User: What is the target, and where does the binder sit?

Expert: It is a DUF7344 domain-containing protein from Halorussus, possibly just one domain of it. The site is mostly helical, mixing aromatic, aliphatic and charged side chains, and a 69-residue minibinder lies against it with two helices.

User: Here is the target: MADHSTEPPTDDSARVDAVFGAVSNPRRRYALYYLSDRGATDVETLSTVVAGWARTRADPSAVVTPEDREDVRVSLHHTHLPRLEREGFVRYDRETGEVELAEMPDLLETVLTRSLDQRRRETGPGSRRSSDWHDSKTDDAP

And the starting binder: NEQIRILTRLLPRLERAYVEAVRAGNPMLTPLSGTALALAARDREYAMRAERERRRREEEERRRRRGRR

The predicted pose of the binder on its target:
């Protein structure tokens, strides 16, 4: 029964998916915890903190090795920070290594409360009325 | 214990988000908020367990030093 046009707004559904994606990976989650407290850092510091938190949790007696830290750094640089930036959680300057919490400073609270408040563009009265009955925005959903 | 401090400050925010989602009856935000809350609480519990193990190891080492006396 996909005849329901009352499904959540596309923006709301995309925000929900973004938050699930952000917190589903422990390295991204730890990065966001740290940033929610500090606001900004560099990727070297972030890699050290995240590696320490992930390693200690998996094995409380473990010592973080240079290879553990480098593995985290590579994944943050190539995968996690770009993903978080694409979703609007951070800004990552690949040339300087600077990472900062973006306009969504609170980890989940921003997505759940402020993003809904700041989300745009379905409050226009009539922008999604009769003329938009068919799957508007299906072209933008890869 | 920096992780413990950060998560202790974060948990009330996540609880508030969950309560708001439930109050609004939002079927997508409610499970999201609940999952985020559960993950943060679990991460804090793991950090607390690691801290307790560290303290226990330090205390055991001190007893060994005194026991040689």
């Amino acid at each position: 029964m996909a005849d329901h046009s009352t499904e959540p707004p596309t923006d709301d559904s995309a925000r929900v998916d973004a938050v699930f994606g952000a917190v589903s990976n422990p390295r991204r989650r730890y990065a966001l915890y740290y940033l929610s407290d500090r606001g900004a850092t560099d990727v070297e510091t972030l890699s050290t903190v995240v590696a320490g938190w992930a390693r200690t949790r998996a094995d409380p007696s473990a010592v973080v090795t240079p290879e553990d830290r480098e593995d985290v750094r590579v994944s943050l640089h190539h995968t996690h920070l770009p993903r978080l930036e694409r979703e609007g959680f951070v800004r990552y300057d690949r040339e300087t290594g600077e990472v900062e919490l973006a306009e969504m400073p609170d980890l989940l609270e921003t997505v759940l409360t402020r993003s809904l408040d700041q989300r745009r563009r379905e409050t226009g009265p009539g922008s999604r009325r009769s003329s938009d009955w068919h799957d508007s925005k299906t072209d933008d959903a890869p | 214990n920096e992780q413990i401090r950060i998560l202790t400050r974060l948990l009330p925010r996540l609880e508030r988000a969950y309560v708001e989602a439930v109050r609004a009856g939002n079927p997508m935000l409610t499970p999201l908020s609940g999952t985020a809350l559960a993950l943060a609480a679990r991460d804090r519990e793991y950090a607390m367990r690691a801290e307790r193990e560290r303290r226990r190891r330090e205390e055991e080492e001190r007893r060994r030093r005194r026991g040689r006396r």

Expert: All structures and binding effects here are computed and would need experiments to confirm them. Substitutions are in the binder, and each mutant is compared with the parent, the best design so far.

User: Do Glu2 to Lys, Ala17 to Ser and Ala36 to Lys tend to improve or spoil binding?

Expert: They are predicted to spoil it, leaving no reliable pose. Glu2 pairs with target Arg38, which lysine could repel, and Ala17 rests on target Leu112. Ala36 has no steady contact. Blame cannot be assigned to any one change.

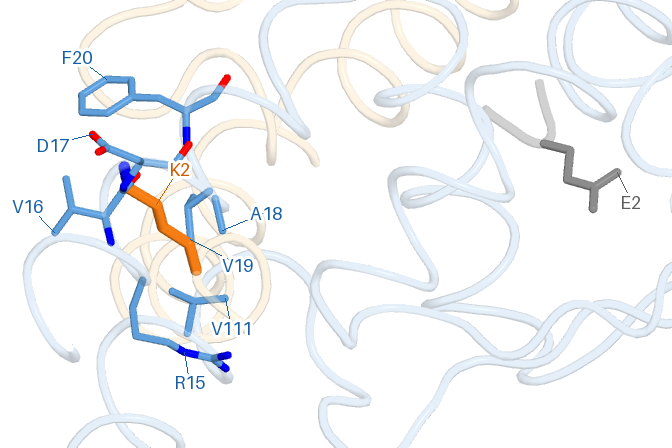
Glu2 to Lys, overlaid on the parent's pose, with target Val16, Val19 and Phe20; old side chains are gray, new ones orange and target residues blue. Each close-up shows one of several predicted models, with close polar atoms joined by dashes; the text follows the consensus of the predictions, so the two can differ.

User: What happens if we go with Tyr46 to Ser?

Expert: Predicted binding gets weaker, and the pose becomes uncertain. The tyrosine ring lies against target Arg57, and little serine probably cannot cover the same surface in this parent.

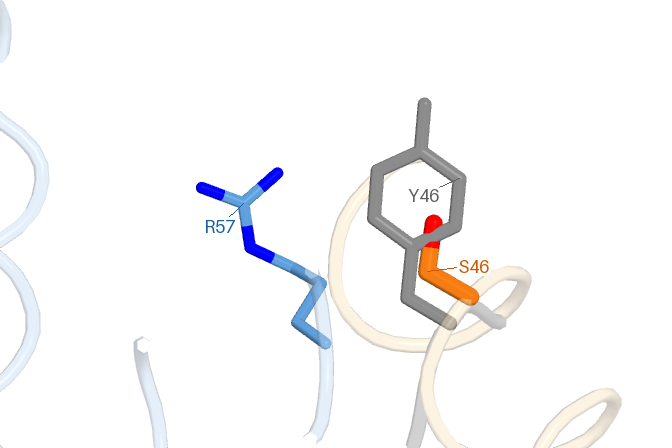
Tyr46 to Ser, overlaid on the parent's pose, with target Arg57.

User: Would Ala17 to Gly, Leu29 to Arg and Asp43 to Asn disrupt binding?

Expert: Yes, modelled binding is disrupted, with no dependable pose. Asparagine lacks the charge for Asp43's salt bridge to target Arg29, while glycine removes the methyl touching target Leu112 and may loosen the helix. Leu29 has no steady partner.

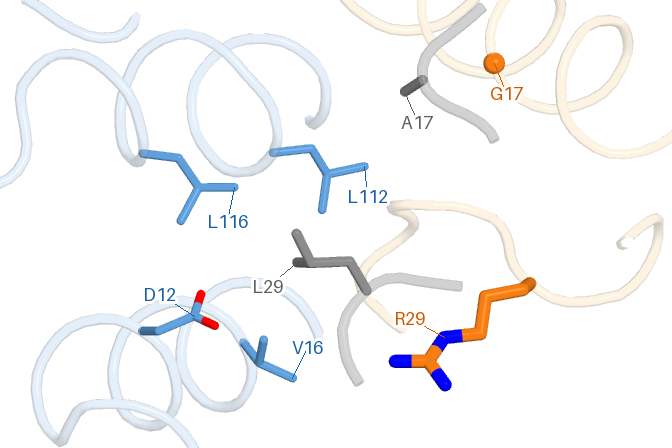
Leu29 to Arg and Ala17 to Gly, overlaid on the parent's pose, with target Val16, Leu112 and Leu116.

User: Do Leu7 to Val, Arg13 to Gln, Arg16 to Tyr and Leu32 to Tyr weaken or strengthen the grip?

Expert: They weaken the predicted grip, and no clear pose emerges. Valine may fall short of target Tyr33, which Leu7 touches, and tyrosine may crowd Leu32's place against target Val19 and Phe20. The arginines make little or no contact.

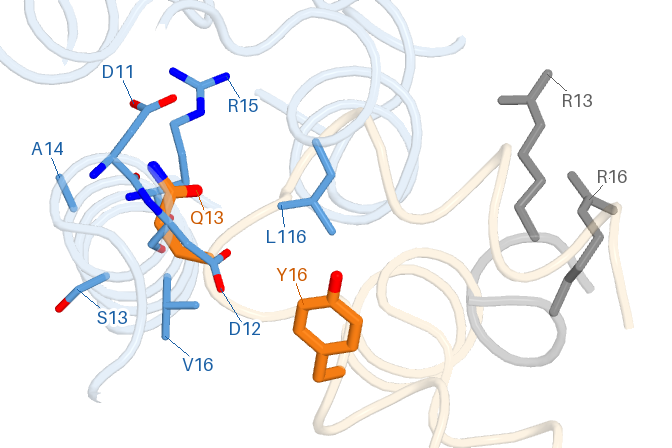
Arg13 to Gln and Arg16 to Tyr, overlaid on the parent's pose, with target Asp12, Val16 and Leu116.

User: Do Pro31 to Arg and Ala50 to Ser help or hurt?

Expert: They help in the prediction, making this the parent. The binder shifts, but position 31 still only grazes target Phe20 and position 50 still meets target Thr56 and Pro60. Contacts don't explain the gain; removing proline may steady the second helix.

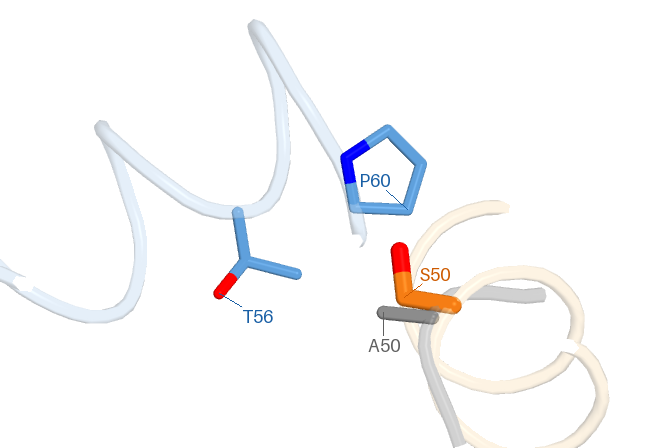
Ala50 to Ser, with the old binder overlaid on the new pose, beside target Thr56 and Pro60.

User: What happens with Glu2 to Pro, Val19 to Ala and Ser50 to Thr?

Expert: Predicted binding is roughly unchanged, so the parent stays. Position 2 loses its salt bridge to target Arg38, threonine keeps serine's contacts, and position 19 remains off the interface. Ala40 gains contact with target Tyr33, perhaps compensating.

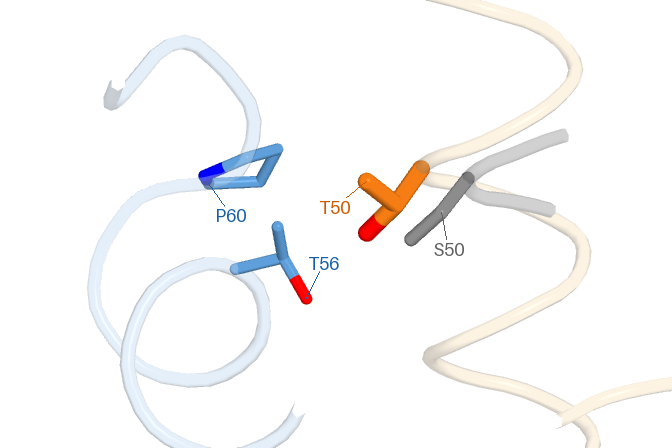
Ser50 to Thr, with target Thr56 and Pro60.

User: Would Asp43 to Leu and Tyr46 to Pro disrupt binding?

Expert: Yes, severely, in a prediction with no trustworthy pose. Leucine cannot reproduce Asp43's salt bridge to target Arg29 or hydrogen bond to target Tyr33. Proline removes the ring against target Arg57 and may kink the helix.

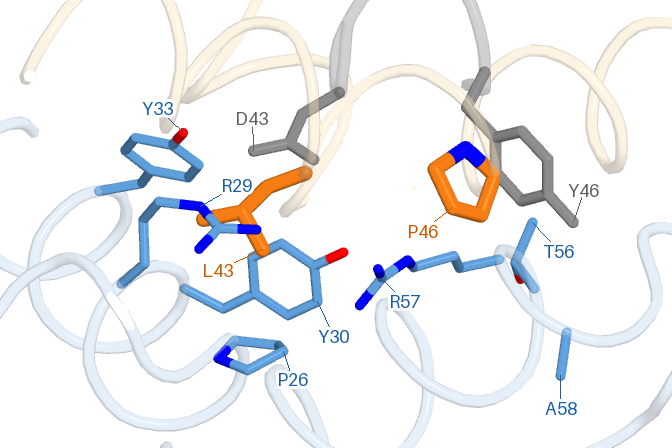
Asp43 to Leu and Tyr46 to Pro, overlaid on the parent's pose, with target Arg29, Tyr33 and Arg57.

User: Does Glu2 to Arg weaken or strengthen the grip?

Expert: It greatly weakens the predicted grip, leaving the pose unresolved. Since proline was tolerated in a combined mutant, losing the salt bridge seems insufficient explanation. Positive charge beside target Arg38 may be the trouble in this parent.

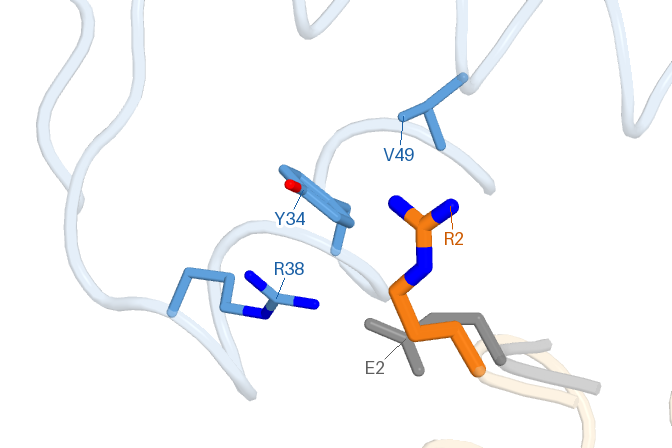
Glu2 to Arg, overlaid on the parent's pose, with target Tyr34 and Arg38.

User: Do Gln3 to Ile, Ala47 to Phe and Ser50 to Ala improve or spoil binding?

Expert: They improve predicted binding and are carried forward. Ile3 adds target Tyr33 to glutamine's contact with target Trp53. Phe47 reaches target Tyr30, Trp53 and Thr56, where alanine had no steady contact, while Ala50 keeps only target Pro60. Covering more aromatic surface plausibly helps, and Asp43 also gains a salt bridge to target Arg57.

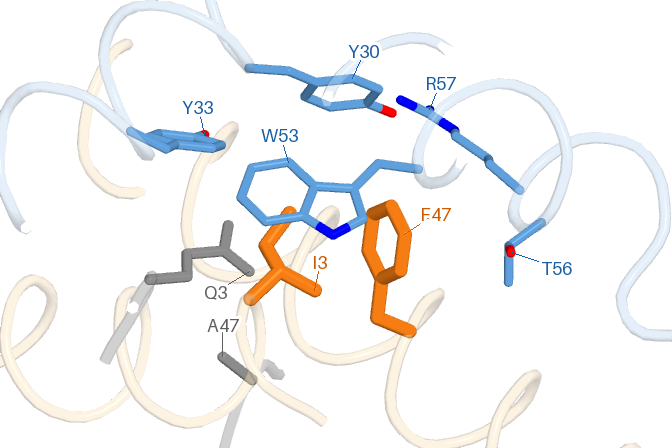
Gln3 to Ile and Ala47 to Phe, with target Tyr30, Tyr33 and Trp53.

User: What happens with Ala17 to Ser and Leu39 to Lys?

Expert: Little changes in the prediction, and neither is kept. Position 17 skims the target either way. Lys39 adds contact with target Val23 but brings positive charge near target Arg29, effects that may cancel.

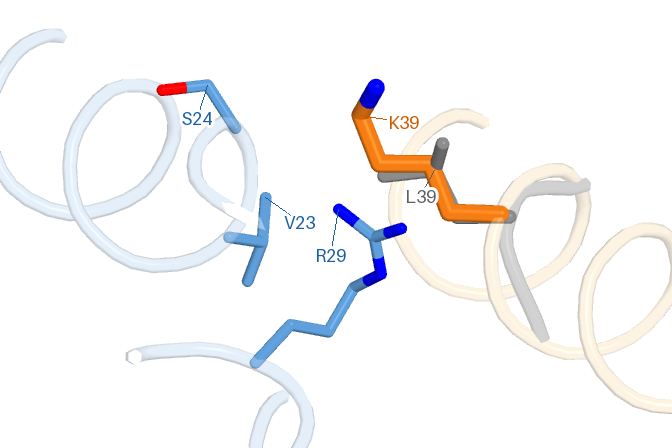
Leu39 to Lys, with the old binder overlaid on the new pose, beside target Val23 and Arg29.

User: Would Met28 to Gln disrupt binding?

Expert: No, modelled binding looks undisturbed, and the parent stays. Glutamine retains methionine's contact with target Val16, touches target Asp12 and hydrogen-bonds to target Ser13. This partly polar edge seems to accept either side chain.

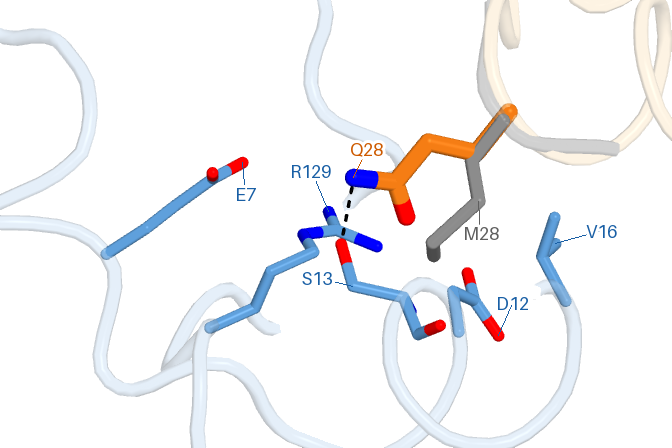
Met28 to Gln, with the old binder overlaid on the new pose, beside target Asp12, Ser13 and Val16.

User: Do Ile3 to Gln and Leu29 to Met weaken or strengthen the grip?

Expert: Neither; the predicted grip is essentially unchanged, so both are dropped. Gln3 loses target Tyr33 but keeps Trp53, and position 29 trades target Ser115 for Val111. That hints that Phe47 mattered more than Ile3 earlier, without proving it.

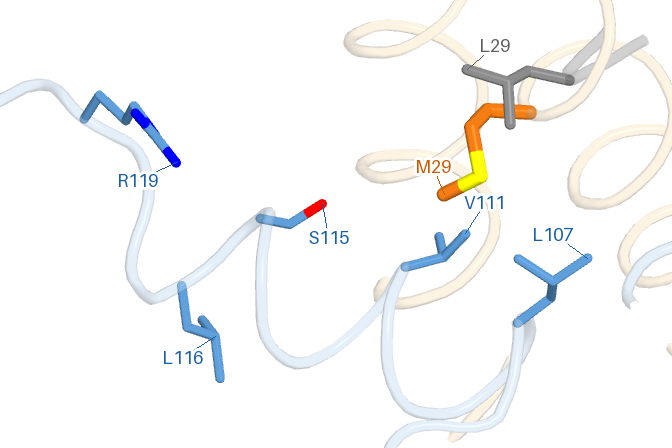
Leu29 to Met, with target Val111 and Ser115.

User: Do Arg13 to Met and Asp43 to Trp help or hurt?

Expert: They are predicted to hurt badly, with no settled pose. Arg13's salt bridge to target Asp106 is forfeited, as are Asp43's to target Arg29 and Arg57. A bulky, neutral tryptophan probably suits that positive spot poorly.

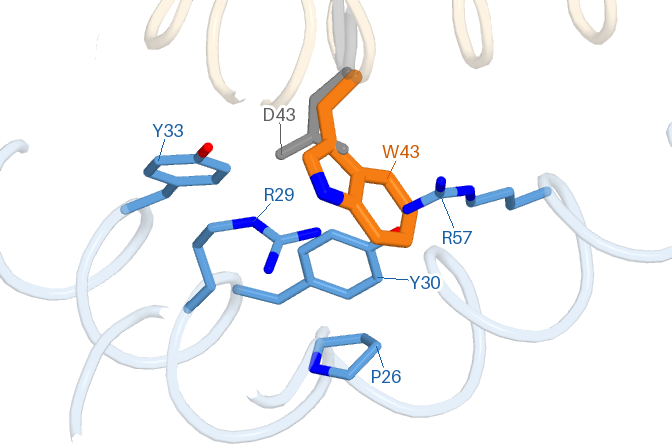
Asp43 to Trp, overlaid on the parent's pose, with target Arg29, Tyr33 and Arg57.

User: What happens with Leu32 to Val?

Expert: Predicted binding improves, giving a new parent. Valine keeps target Val16 and Val19, exchanging Phe20 and Val111 for Leu107. Meanwhile, the binder's Ala40 meets target Tyr33. The smaller side chain may seat better, though the contacts don't establish why.

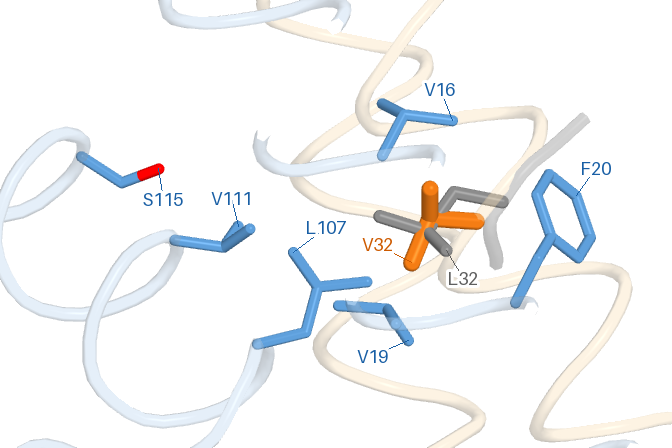
Leu32 to Val, with target Val16, Val19, Phe20 and Leu107.

User: Would Ile3 to Asn, Thr35 to His, Leu39 to Asp and Arg54 to Phe disrupt binding?

Expert: Yes, modelled binding falls sharply. Positions 3 and 35 still touch target Trp53 and Phe20, respectively, and position 54 loses a faint contact with target Pro60. Asp39 loses target Val23 and forms no salt bridge with target Arg29. Polar groups against hydrophobic surface may be the cost.

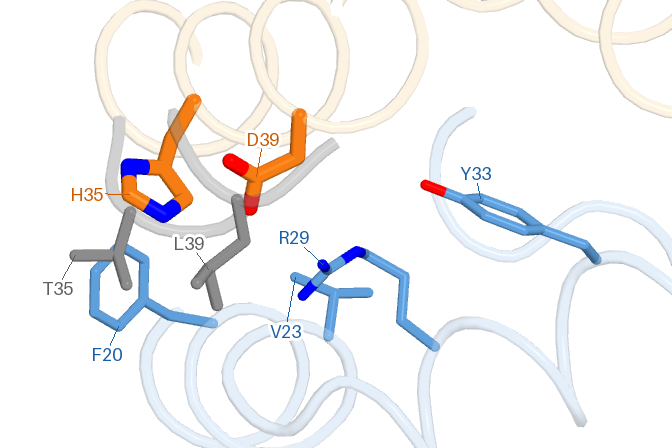
Leu39 to Asp and Thr35 to His, with target Phe20, Val23 and Arg29.

User: Do Arg16 to Gln and Phe47 to Pro weaken or strengthen the grip?

Expert: They weaken it greatly in the prediction, and no credible pose remains. Arg16 has no steady contact, so suspicion falls on proline, which removes the ring against target Tyr30, Trp53 and Thr56 and may distort the helix.

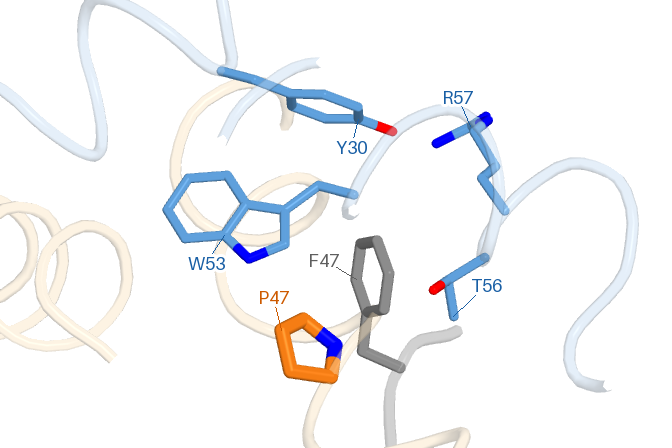
Phe47 to Pro, overlaid on the parent's pose, with target Tyr30, Trp53 and Thr56.

User: Do Glu2 to Arg, Val32 to Leu, Ala36 to Leu and Tyr46 to Ser improve or spoil binding?

Expert: Together they improve predicted binding and become the parent. In a shifted pose, Leu36 reaches target Val19 and Val23, which alanine missed, and Leu32 regains target Phe20 and Val111. Arg2 gives up the salt bridge to target Arg38 but lies against target Tyr34 and Trp53. Ser46 hydrogen-bonds to target Arg57, whose backbone the tyrosine had bonded. Arg2 and Ser46 each hurt alone in earlier parents, and Val32 had beaten leucine, so context evidently matters.

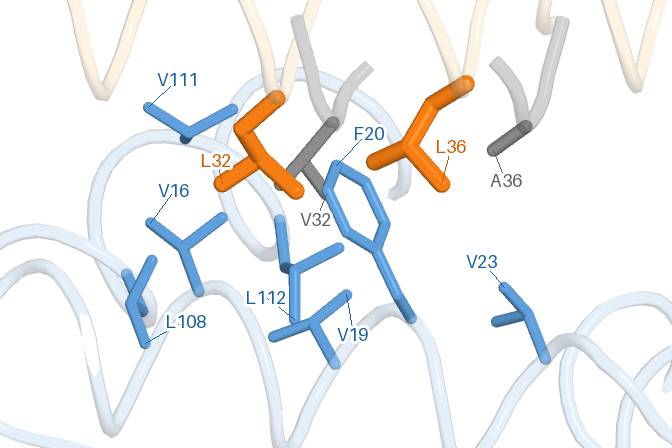
Val32 to Leu and Ala36 to Leu, with target Val19, Phe20 and Val23.

User: What happens with Arg13 to His and Arg31 to Lys?

Expert: Predicted binding gets much weaker, without a convincing pose. Arg13 has no steady contact in this parent and Arg31 only brushes target Phe20, so the contacts leave this unexplained.

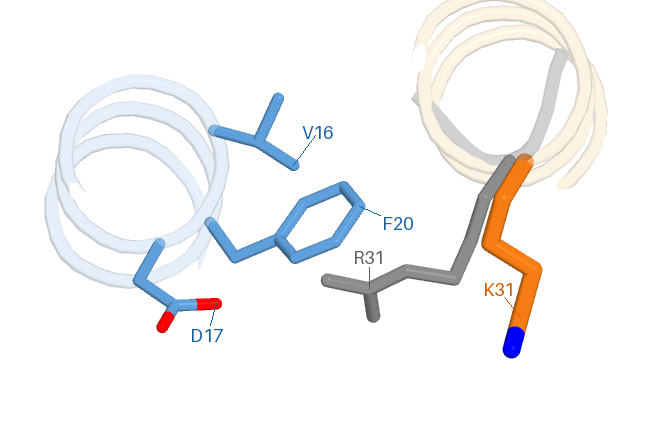
Arg31 to Lys, overlaid on the parent's pose, with target Asp17 and Phe20.

User: Would Ala40 to Val and Arg44 to Phe disrupt binding?

Expert: No, they enhance predicted binding and are kept. Valine nestles against target Tyr33, which alanine only grazed, while position 44 stays off the interface. As the pose shifts, Arg2 gains a salt bridge to target Asp37. Val40 is the likelier contributor, though untested alone.

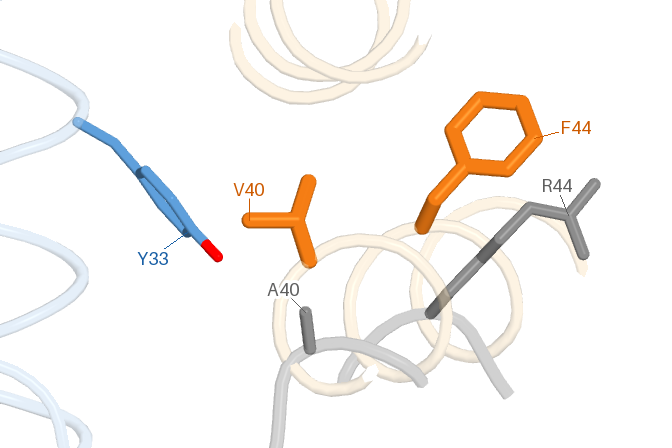
Ala40 to Val and Arg44 to Phe, with target Tyr33.

User: Which design is best overall?

Expert: That last mutant, predicted to bind far better than the start, with a confidently modelled interface: NRIIRILTRLLPRLERAYVEAVRAGNPMLTRLSGTLLALVARDFESFMRAERERRRREEEERRRRRGRR

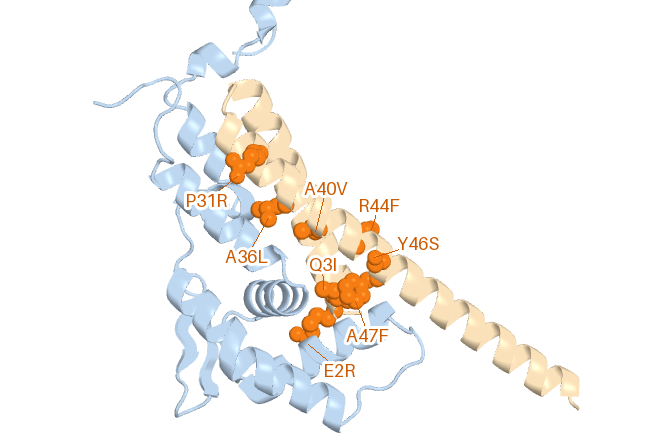
The final complex, with the target pale blue, the binder pale orange and side chains differing from the start as orange spheres.

User: What does this target want from a binder?

Expert: The predictions favor hydrophobic cover on two patches. Binder Ile3, Ile6, Leu7, Leu10, Val40 and aromatic Phe47 cover target Tyr30, Tyr33 and Trp53. Aliphatic side chains at 32, 36 and 39, with Thr35, cover target Val16, Val19, Phe20 and Val23.

They also favor complementary charges: Asp43 between target Arg29 and Arg57, Arg2 and Arg9 by target Asp37, and Arg31 by target Asp17. Positions 28 and 50 tolerate modest polar replacements, while the preferred residues at 2, 32 and 46 depend on their surroundings.

They argue against proline at 46 or 47, aspartate at 39, and replacing Asp43 or Arg13, although each of those warnings comes from mutants carrying several substitutions.